The target is a bacterial Ig-like domain-containing protein from Magnetococcus.

Target sequence: MSNCIDGTLGVNFTKRASRPDFQLGHTVRGNENTLWIYVLAAEAVATGSCTVNTTTYALTDAAGNHTAEAAFAAGEYGWVKQSAGLTV

Starting nanobody, numbered sequentially along the chain: QVQLVESGGGSVQPGESLRLSCQASGRDDFLFLMAWYRQAPGKQRELVARIYYSGKAEYGDSAWGRFTISRDNTRNTVYLQMTSLNVEDTAVYYCNGKSFEGGYYPRVVDYWGRGTQVTVSS

Structure prediction before any mutation:
């Protein structure tokens, strides 16, 4: 399991914040060619499958095309991973 | 802009059931939280039930054990199944939906329906 910051240094994909560190919808590549998107949790979200709204970048706990690798409290900002095989 | 339209209200006798529906239409936004409120004559508006996009539901004291909230995300519709109705349930029932709006700094925006009357009388 990777806690590492990608080659751009300074991005911790498991960090959660009460104020945004990045613009919502910002994407970065991580280790092993993973793709990550910055979101705002609309509710508490457990680790595992989750849904990102592509217009607002709101995150919900409904199963979907992204993965939360650390939990979110409602109102927290952070990163979720795009599931493998997802096409835009 | 999201428009909420309630339906399913009407007059019933005590002990009967009703199912309220609320259809959301408009832009393709998440309504991350949808809810039913009610307001009886001379009383303040109160939360009956609310449900997150994930299907997690929370109930106010008035709904306890008698009402069930559900939602269909493919239709952007929320439902309230009311059973064992009594005279004290007479009220206007309002649909509410919450969305995030705004680019850099999202804010919560509330949308309200016009309400649907539920009357319980013998």

None of these binders was made or tested, and every structure and binding effect is a prediction.

## Candidate 1: D29K + S54L

D29K + S54L was predicted to impair binding, so the starting design remained the current lead. The binder's S54, in CDR2, had hydrogen-bonded to target E43 and rested against D61 and A62, while D29 in CDR1 had no consistent partner. The edited nanobody could not be placed reliably on the target. Leucine lacks serine's hydroxyl, which may have mattered, but its effect could not be separated from the charge reversal at position 29.

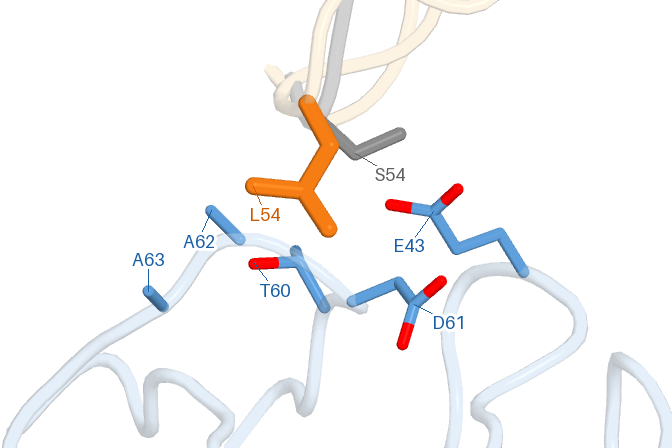
S54L is overlaid on the earlier pose near target E43, D61 and A62, with the old side chain gray, the new one orange and target residues blue. The close-ups each come from a single predicted structure, whose polar contacts are dashed; the text follows the consensus of the predictions, so the two can differ.

## Candidate 2: Y52W + S99E

With Y52W + S99E, the nanobody was predicted to bind much more tightly, and both edits were carried forward. In CDR2, tryptophan lay against target E43 as tyrosine had, offering a broader ring. In CDR3, S99 had made no lasting contact, whereas the longer glutamate reached target T56 and hydrogen-bonded to it. Meanwhile, binder F30 lost its contact with target A58. The new hydrogen bond and the larger ring were both plausible contributors, but neither edit was tried alone.

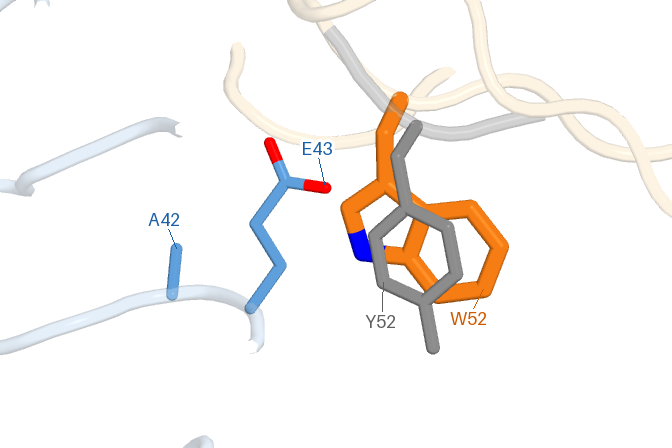
Y52W is shown beside target A42 and E43.

## Candidate 3: S54K

S54K was predicted to impair binding severely and was dropped. A lysine might seem a natural partner for the target's acidic E43 and D61, yet no dependable binding pose emerged. Serine had fitted close against D61 and A62 while bonding to E43, so a compact side chain probably mattered more here than a complementary charge.

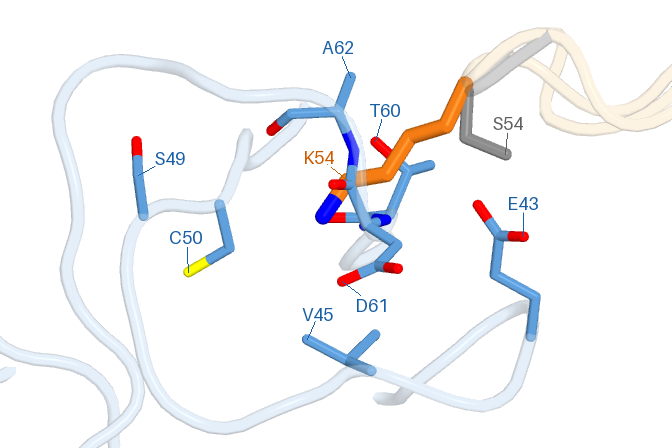
S54K is overlaid on the earlier pose among target residues including E43, D61 and A62.

## Candidate 4: D28E

The D28E candidate was predicted to bind far more weakly than the current lead. The CDR1 aspartate had only grazed target T55, and glutamate keeps the same charge while adding a single methylene group. Even so, the nanobody's placement became uncertain. The contacts did not explain so large an effect.

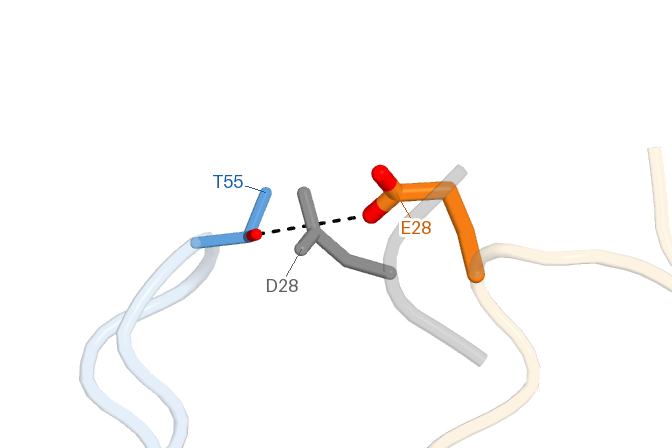
D28E is shown next to target T55.

## Candidate 5: D28V + F30L

Predicted binding fell sharply with D28V + F30L, and neither CDR1 edit was kept. While D28 had been marginal to the interface, F30 had lain across target T51, N53 and T60, with a backbone hydrogen bond to N53. The variant had no convincing docked position. Leucine is hydrophobic but may not cover that surface as a flat ring does, although removing D28 could also have been responsible.

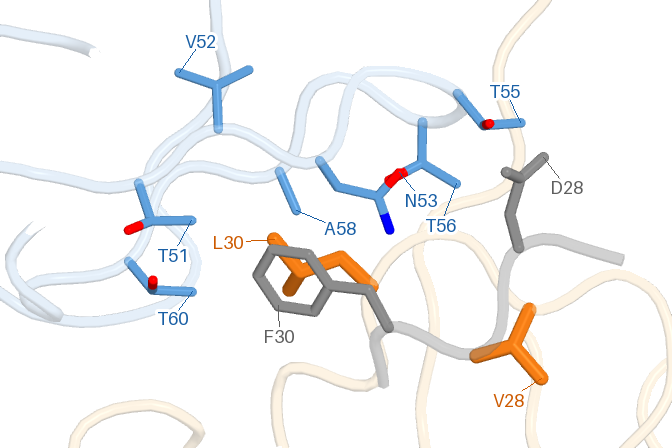
D28V + F30L is overlaid on the earlier pose near target T51, N53, T55 and T60.

## Candidate 6: Y53M

On its own, Y53M was predicted to weaken binding greatly, leaving the current lead unchanged. This CDR2 tyrosine had rested on target T51, T60 and A62, and with methionine the complex could not be modelled with confidence. Threonine and alanine present small methyl-bearing surfaces, which a broad, rigid ring probably covered better than a slender, flexible chain.

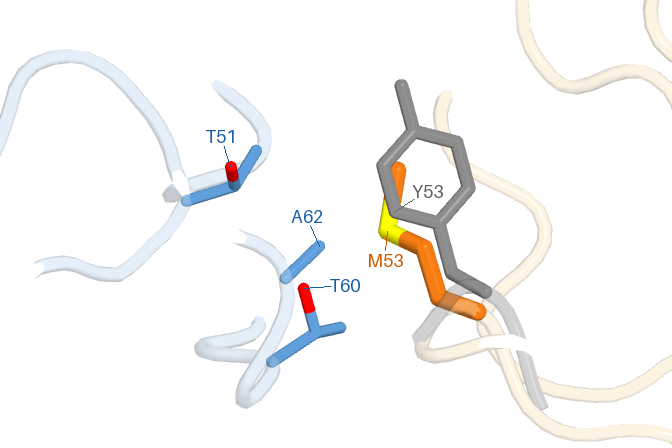
Y53M is overlaid on the earlier pose beside target T51, T60 and A62.

## Candidate 7: G103V

G103V was predicted to improve binding, and this candidate became the current lead. The CDR3 glycine had only brushed target L24. Valine nestled against both L24 and Y57, and its backbone formed a hydrogen bond with the backbone of L24. Its branched side chain supplied nonpolar surface suited to those neighbors. Because valine is less flexible than glycine, it may also have steadied the loop in a shape that allowed the bond.

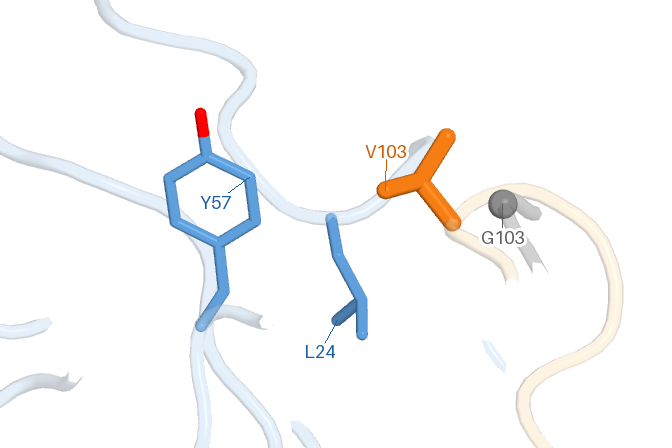
G103V is shown with target L24 and Y57.

## Candidate 8: Y53H + F100Q

The pair Y53H + F100Q gave much weaker predicted binding and was discarded. Binder Y53 had covered target T51, T60 and A62, while F100 in CDR3 had occupied a nonpolar patch formed by target L40, A41, A42 and A58. No trustworthy pose was found after the change. Both replacements were more polar and probably suited those surfaces less well, though their separate costs were unknown.

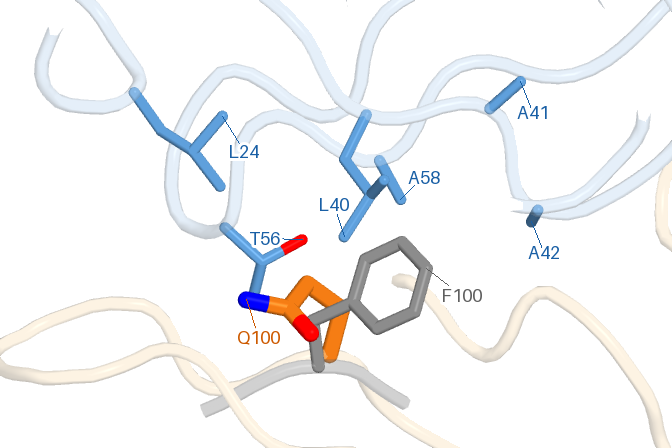
F100Q is overlaid on the earlier pose near target L40, A41, A42 and A58.

## Candidate 9: E99L + V103A

E99L + V103A was predicted to impair binding heavily, so the current lead stood. There, binder E99 had hydrogen-bonded to target N53 and T56, and V103 had leaned on target L24 and Y57. The variant could not be positioned reliably. Leucine's side chain cannot form those bonds and alanine offers less surface than valine, so either edit could have loosened CDR3's modelled hold.

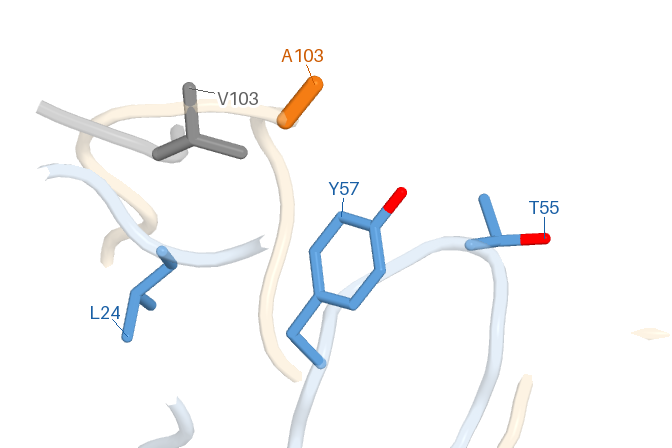
V103A is shown near target L24, T55 and Y57.

## Candidate 10: S54Y + P106D

A nanobody carrying S54Y + P106D was predicted to bind far more weakly and was set aside. Its position on the target was unresolved. Tyrosine put a bulky ring where serine had bonded to target E43. In CDR3, aspartate put a charge where proline had sat against the target's largely hydrophobic L24, L40 and Y77. Crowding at the first site and an unpaired charge at the second were both reasonable explanations.

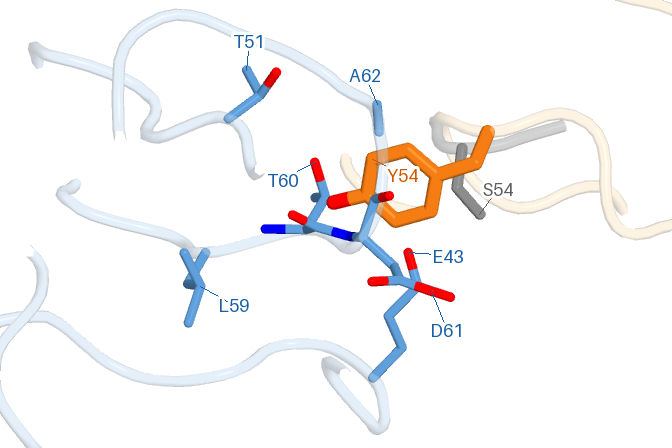
S54Y is overlaid on the earlier pose near target E43, T60, D61 and A62.

## Candidate 11: F30N + S54H

Combining F30N + S54H caused a large loss in predicted binding, and both edits were rejected. Asparagine replaced the ring that had spanned target T51, N53 and T60 with a small polar group. Histidine added bulk at serine's site beside target E43, D61 and A62. Either could have spoiled the fit, but there was no reliable pose to show how.

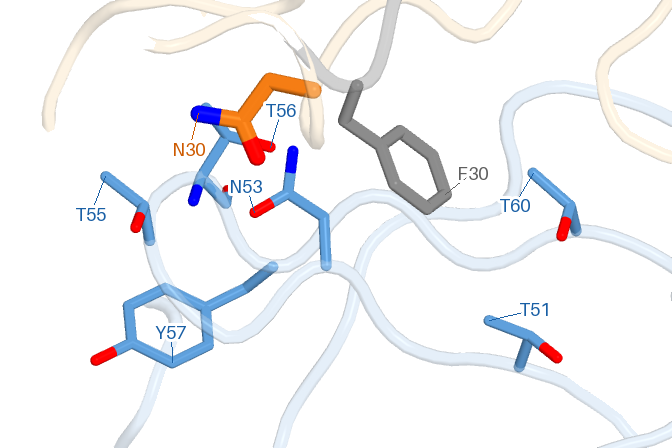
F30N is overlaid on the earlier pose near target T51, N53 and T60.

## Candidate 12: F30L + Y53F

F30L + Y53F was predicted to bind much more weakly than the current lead. Phenylalanine at binder position 53 preserved the contacts with target T51, T60 and A62. Leucine at position 30, however, lost T51 and T60 and only skimmed target N53. That pattern pointed toward the missing F30 ring, although a role for the tyrosine hydroxyl could not be excluded.

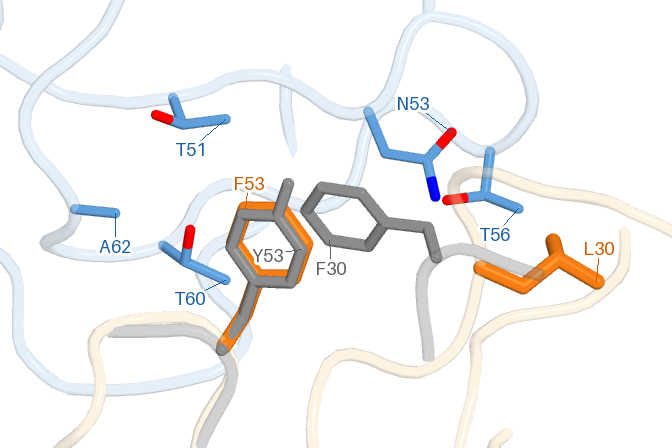
F30L + Y53F is shown against target T51, N53, T60 and A62.

## Candidate 13: E99A + V103P

Predicted binding was greatly impaired by E99A + V103P, and the pair went no further. Alanine gave up glutamate's hydrogen bonds to target N53 and T56. Proline still touched target Y57 but lost both the packing and the backbone bond with L24, consistent with its lack of a backbone NH. Binder F30 also parted from target T51, and binder P106 from target Y77, suggesting a disturbance that spread beyond the edited sites.

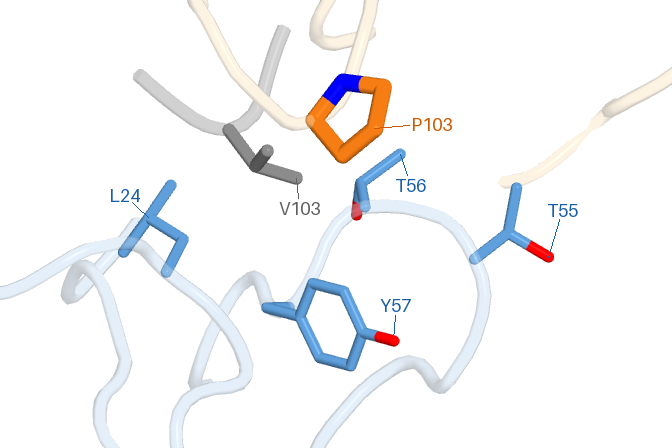
V103P is shown with target L24, T55, T56 and Y57.

## Candidate 14: S54F

The single edit S54F was predicted to weaken binding drastically and was not retained. It removed the hydroxyl that had bonded to target E43 and introduced a large ring beside D61 and A62, leaving the pose uncertain. Together with the lysine result, this suggested that the site had little tolerance for larger side chains, whether charged or hydrophobic.

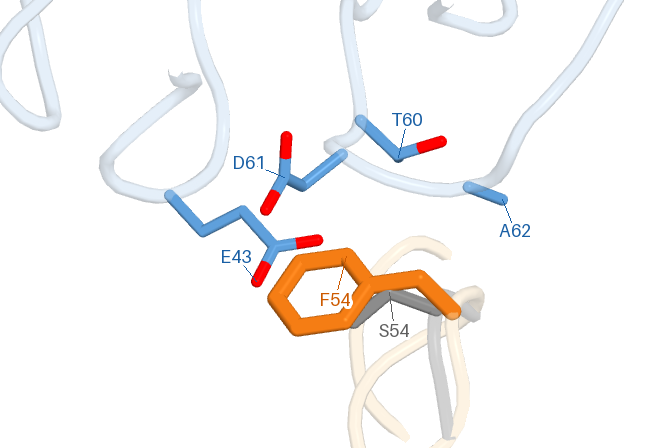
S54F is overlaid on the earlier pose beside target E43, T60, D61 and A62.

## Candidate 15: W52D + E99A

With W52D + E99A, binding was predicted to be far weaker than for the current lead. No credible arrangement of the complex emerged. Aspartate replaced the tryptophan lying against target E43, removing a broad surface and possibly setting like charges against each other. Alanine again removed the group that had bonded to target N53 and T56, so the loss could not be assigned to one edit.

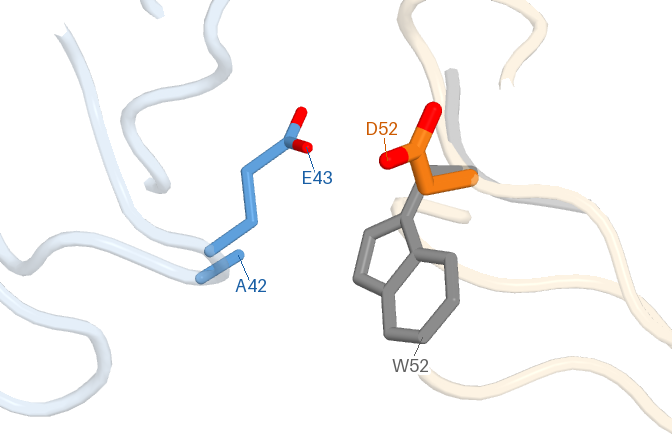
W52D is overlaid on the earlier pose next to target A42 and E43.

## Candidate 16: F32W + F100I

F32W + F100I was predicted to impair binding substantially, and the current lead stayed in place. In CDR1, tryptophan maintained phenylalanine's contact with target A42. In CDR3, isoleucine still met target L40 and A58 but no longer reached A41 or A42, and binder P106 lost touch with L40. Hydrophobicity alone may have been insufficient at position 100, though the larger ring at 32 could also have shifted the fit.

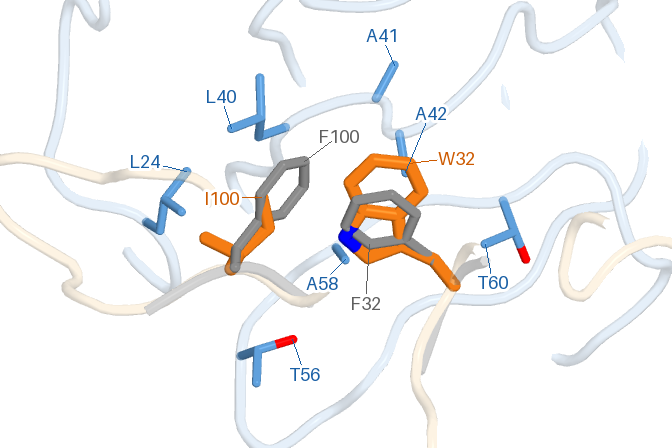
F32W + F100I is shown near target L40, A41, A42 and A58.

## Candidate 17: G102K

After G102K, the nanobody was predicted to bind much more weakly, so glycine was kept. This CDR3 residue had made only glancing contact with target L24. Lysine reached target T55, but the neighboring binder V103 lost its backbone bond to L24 and its packing against L24 and Y57. Glycine can adopt backbone angles that other residues resist, and it probably let the loop put V103 in place.

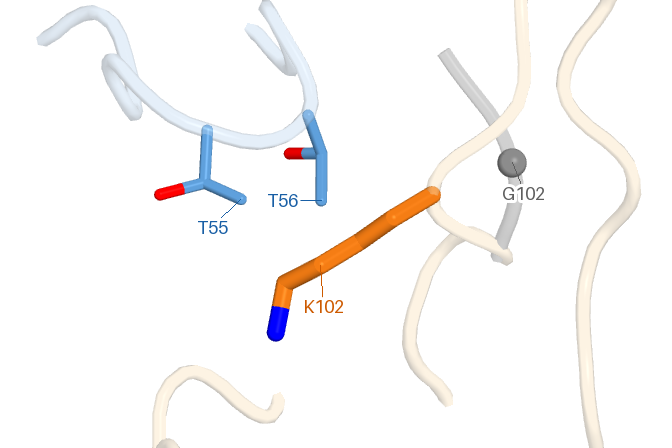
G102K is shown near target T55 and T56, with the old binder overlaid on the new pose.

## Candidate 18: R27F + Y104R

R27F + Y104R was predicted to improve binding, and both edits joined the current lead. Position 27 in CDR1 had no persistent target contact before or after. In CDR3, arginine stayed against target Q23 but lost the hydrogen bond that tyrosine had made. The gains appeared elsewhere: binder F32 reached target A58, and binder W52 hydrogen-bonded to the backbone of target A42. A small resettling of the loops may have helped, but the edited residues' own contacts did not explain the result.

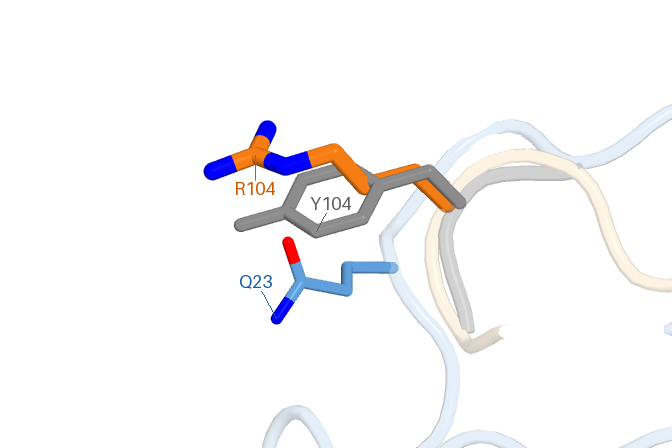
Y104R is shown beside target Q23.

## The resulting design

Candidate 18 was the best design overall. It carried R27F + Y52W + S99E + G103V + Y104R and was predicted to bind far more tightly than the starting nanobody, with a confidently modelled interface.

Final sequence: QVQLVESGGGSVQPGESLRLSCQASGFDDFLFLMAWYRQAPGKQRELVARIWYSGKAEYGDSAWGRFTISRDNTRNTVYLQMTSLNVEDTAVYYCNGKEFEGVRYPRVVDYWGRGTQVTVSS

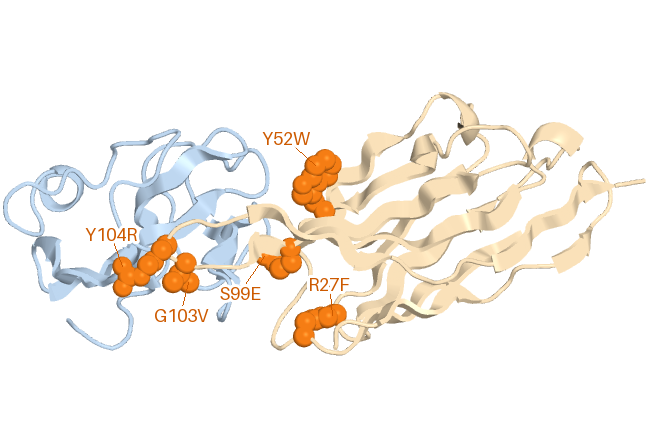
The whole final complex is shown with the target pale blue, the binder pale orange and side chains that differ from the start as orange spheres.

## What the predictions favored

The predictions favored aromatic rings over the target's small and nonpolar side chains: binder F30 and Y53 around target T60, and binder F100 on target L40, A42 and A58. Of these, only Y53 was replaced in isolation. Around target L24, they favored compact nonpolar residues, with binder V103 adding a backbone hydrogen bond and P106 alongside. G103V was the only improvement traceable to a single edit.

The preferred polar contacts came from a small serine at binder position 54, bonded to target E43, and a glutamate at 99, bonded to target N53 and T56. Binder W52 contributed both packing and a hydrogen bond, though it and E99 arrived together, as did F27 and R104.

The changes to avoid, on these predictions, were extra bulk at 54, loss of the aromatic rings, and disruption of CDR3 around G102 and V103. Acidic residues at 52 and 106 also fared poorly, though only within paired edits. Even D28 and G102, which had hardly met the target when they were edited, were best left alone.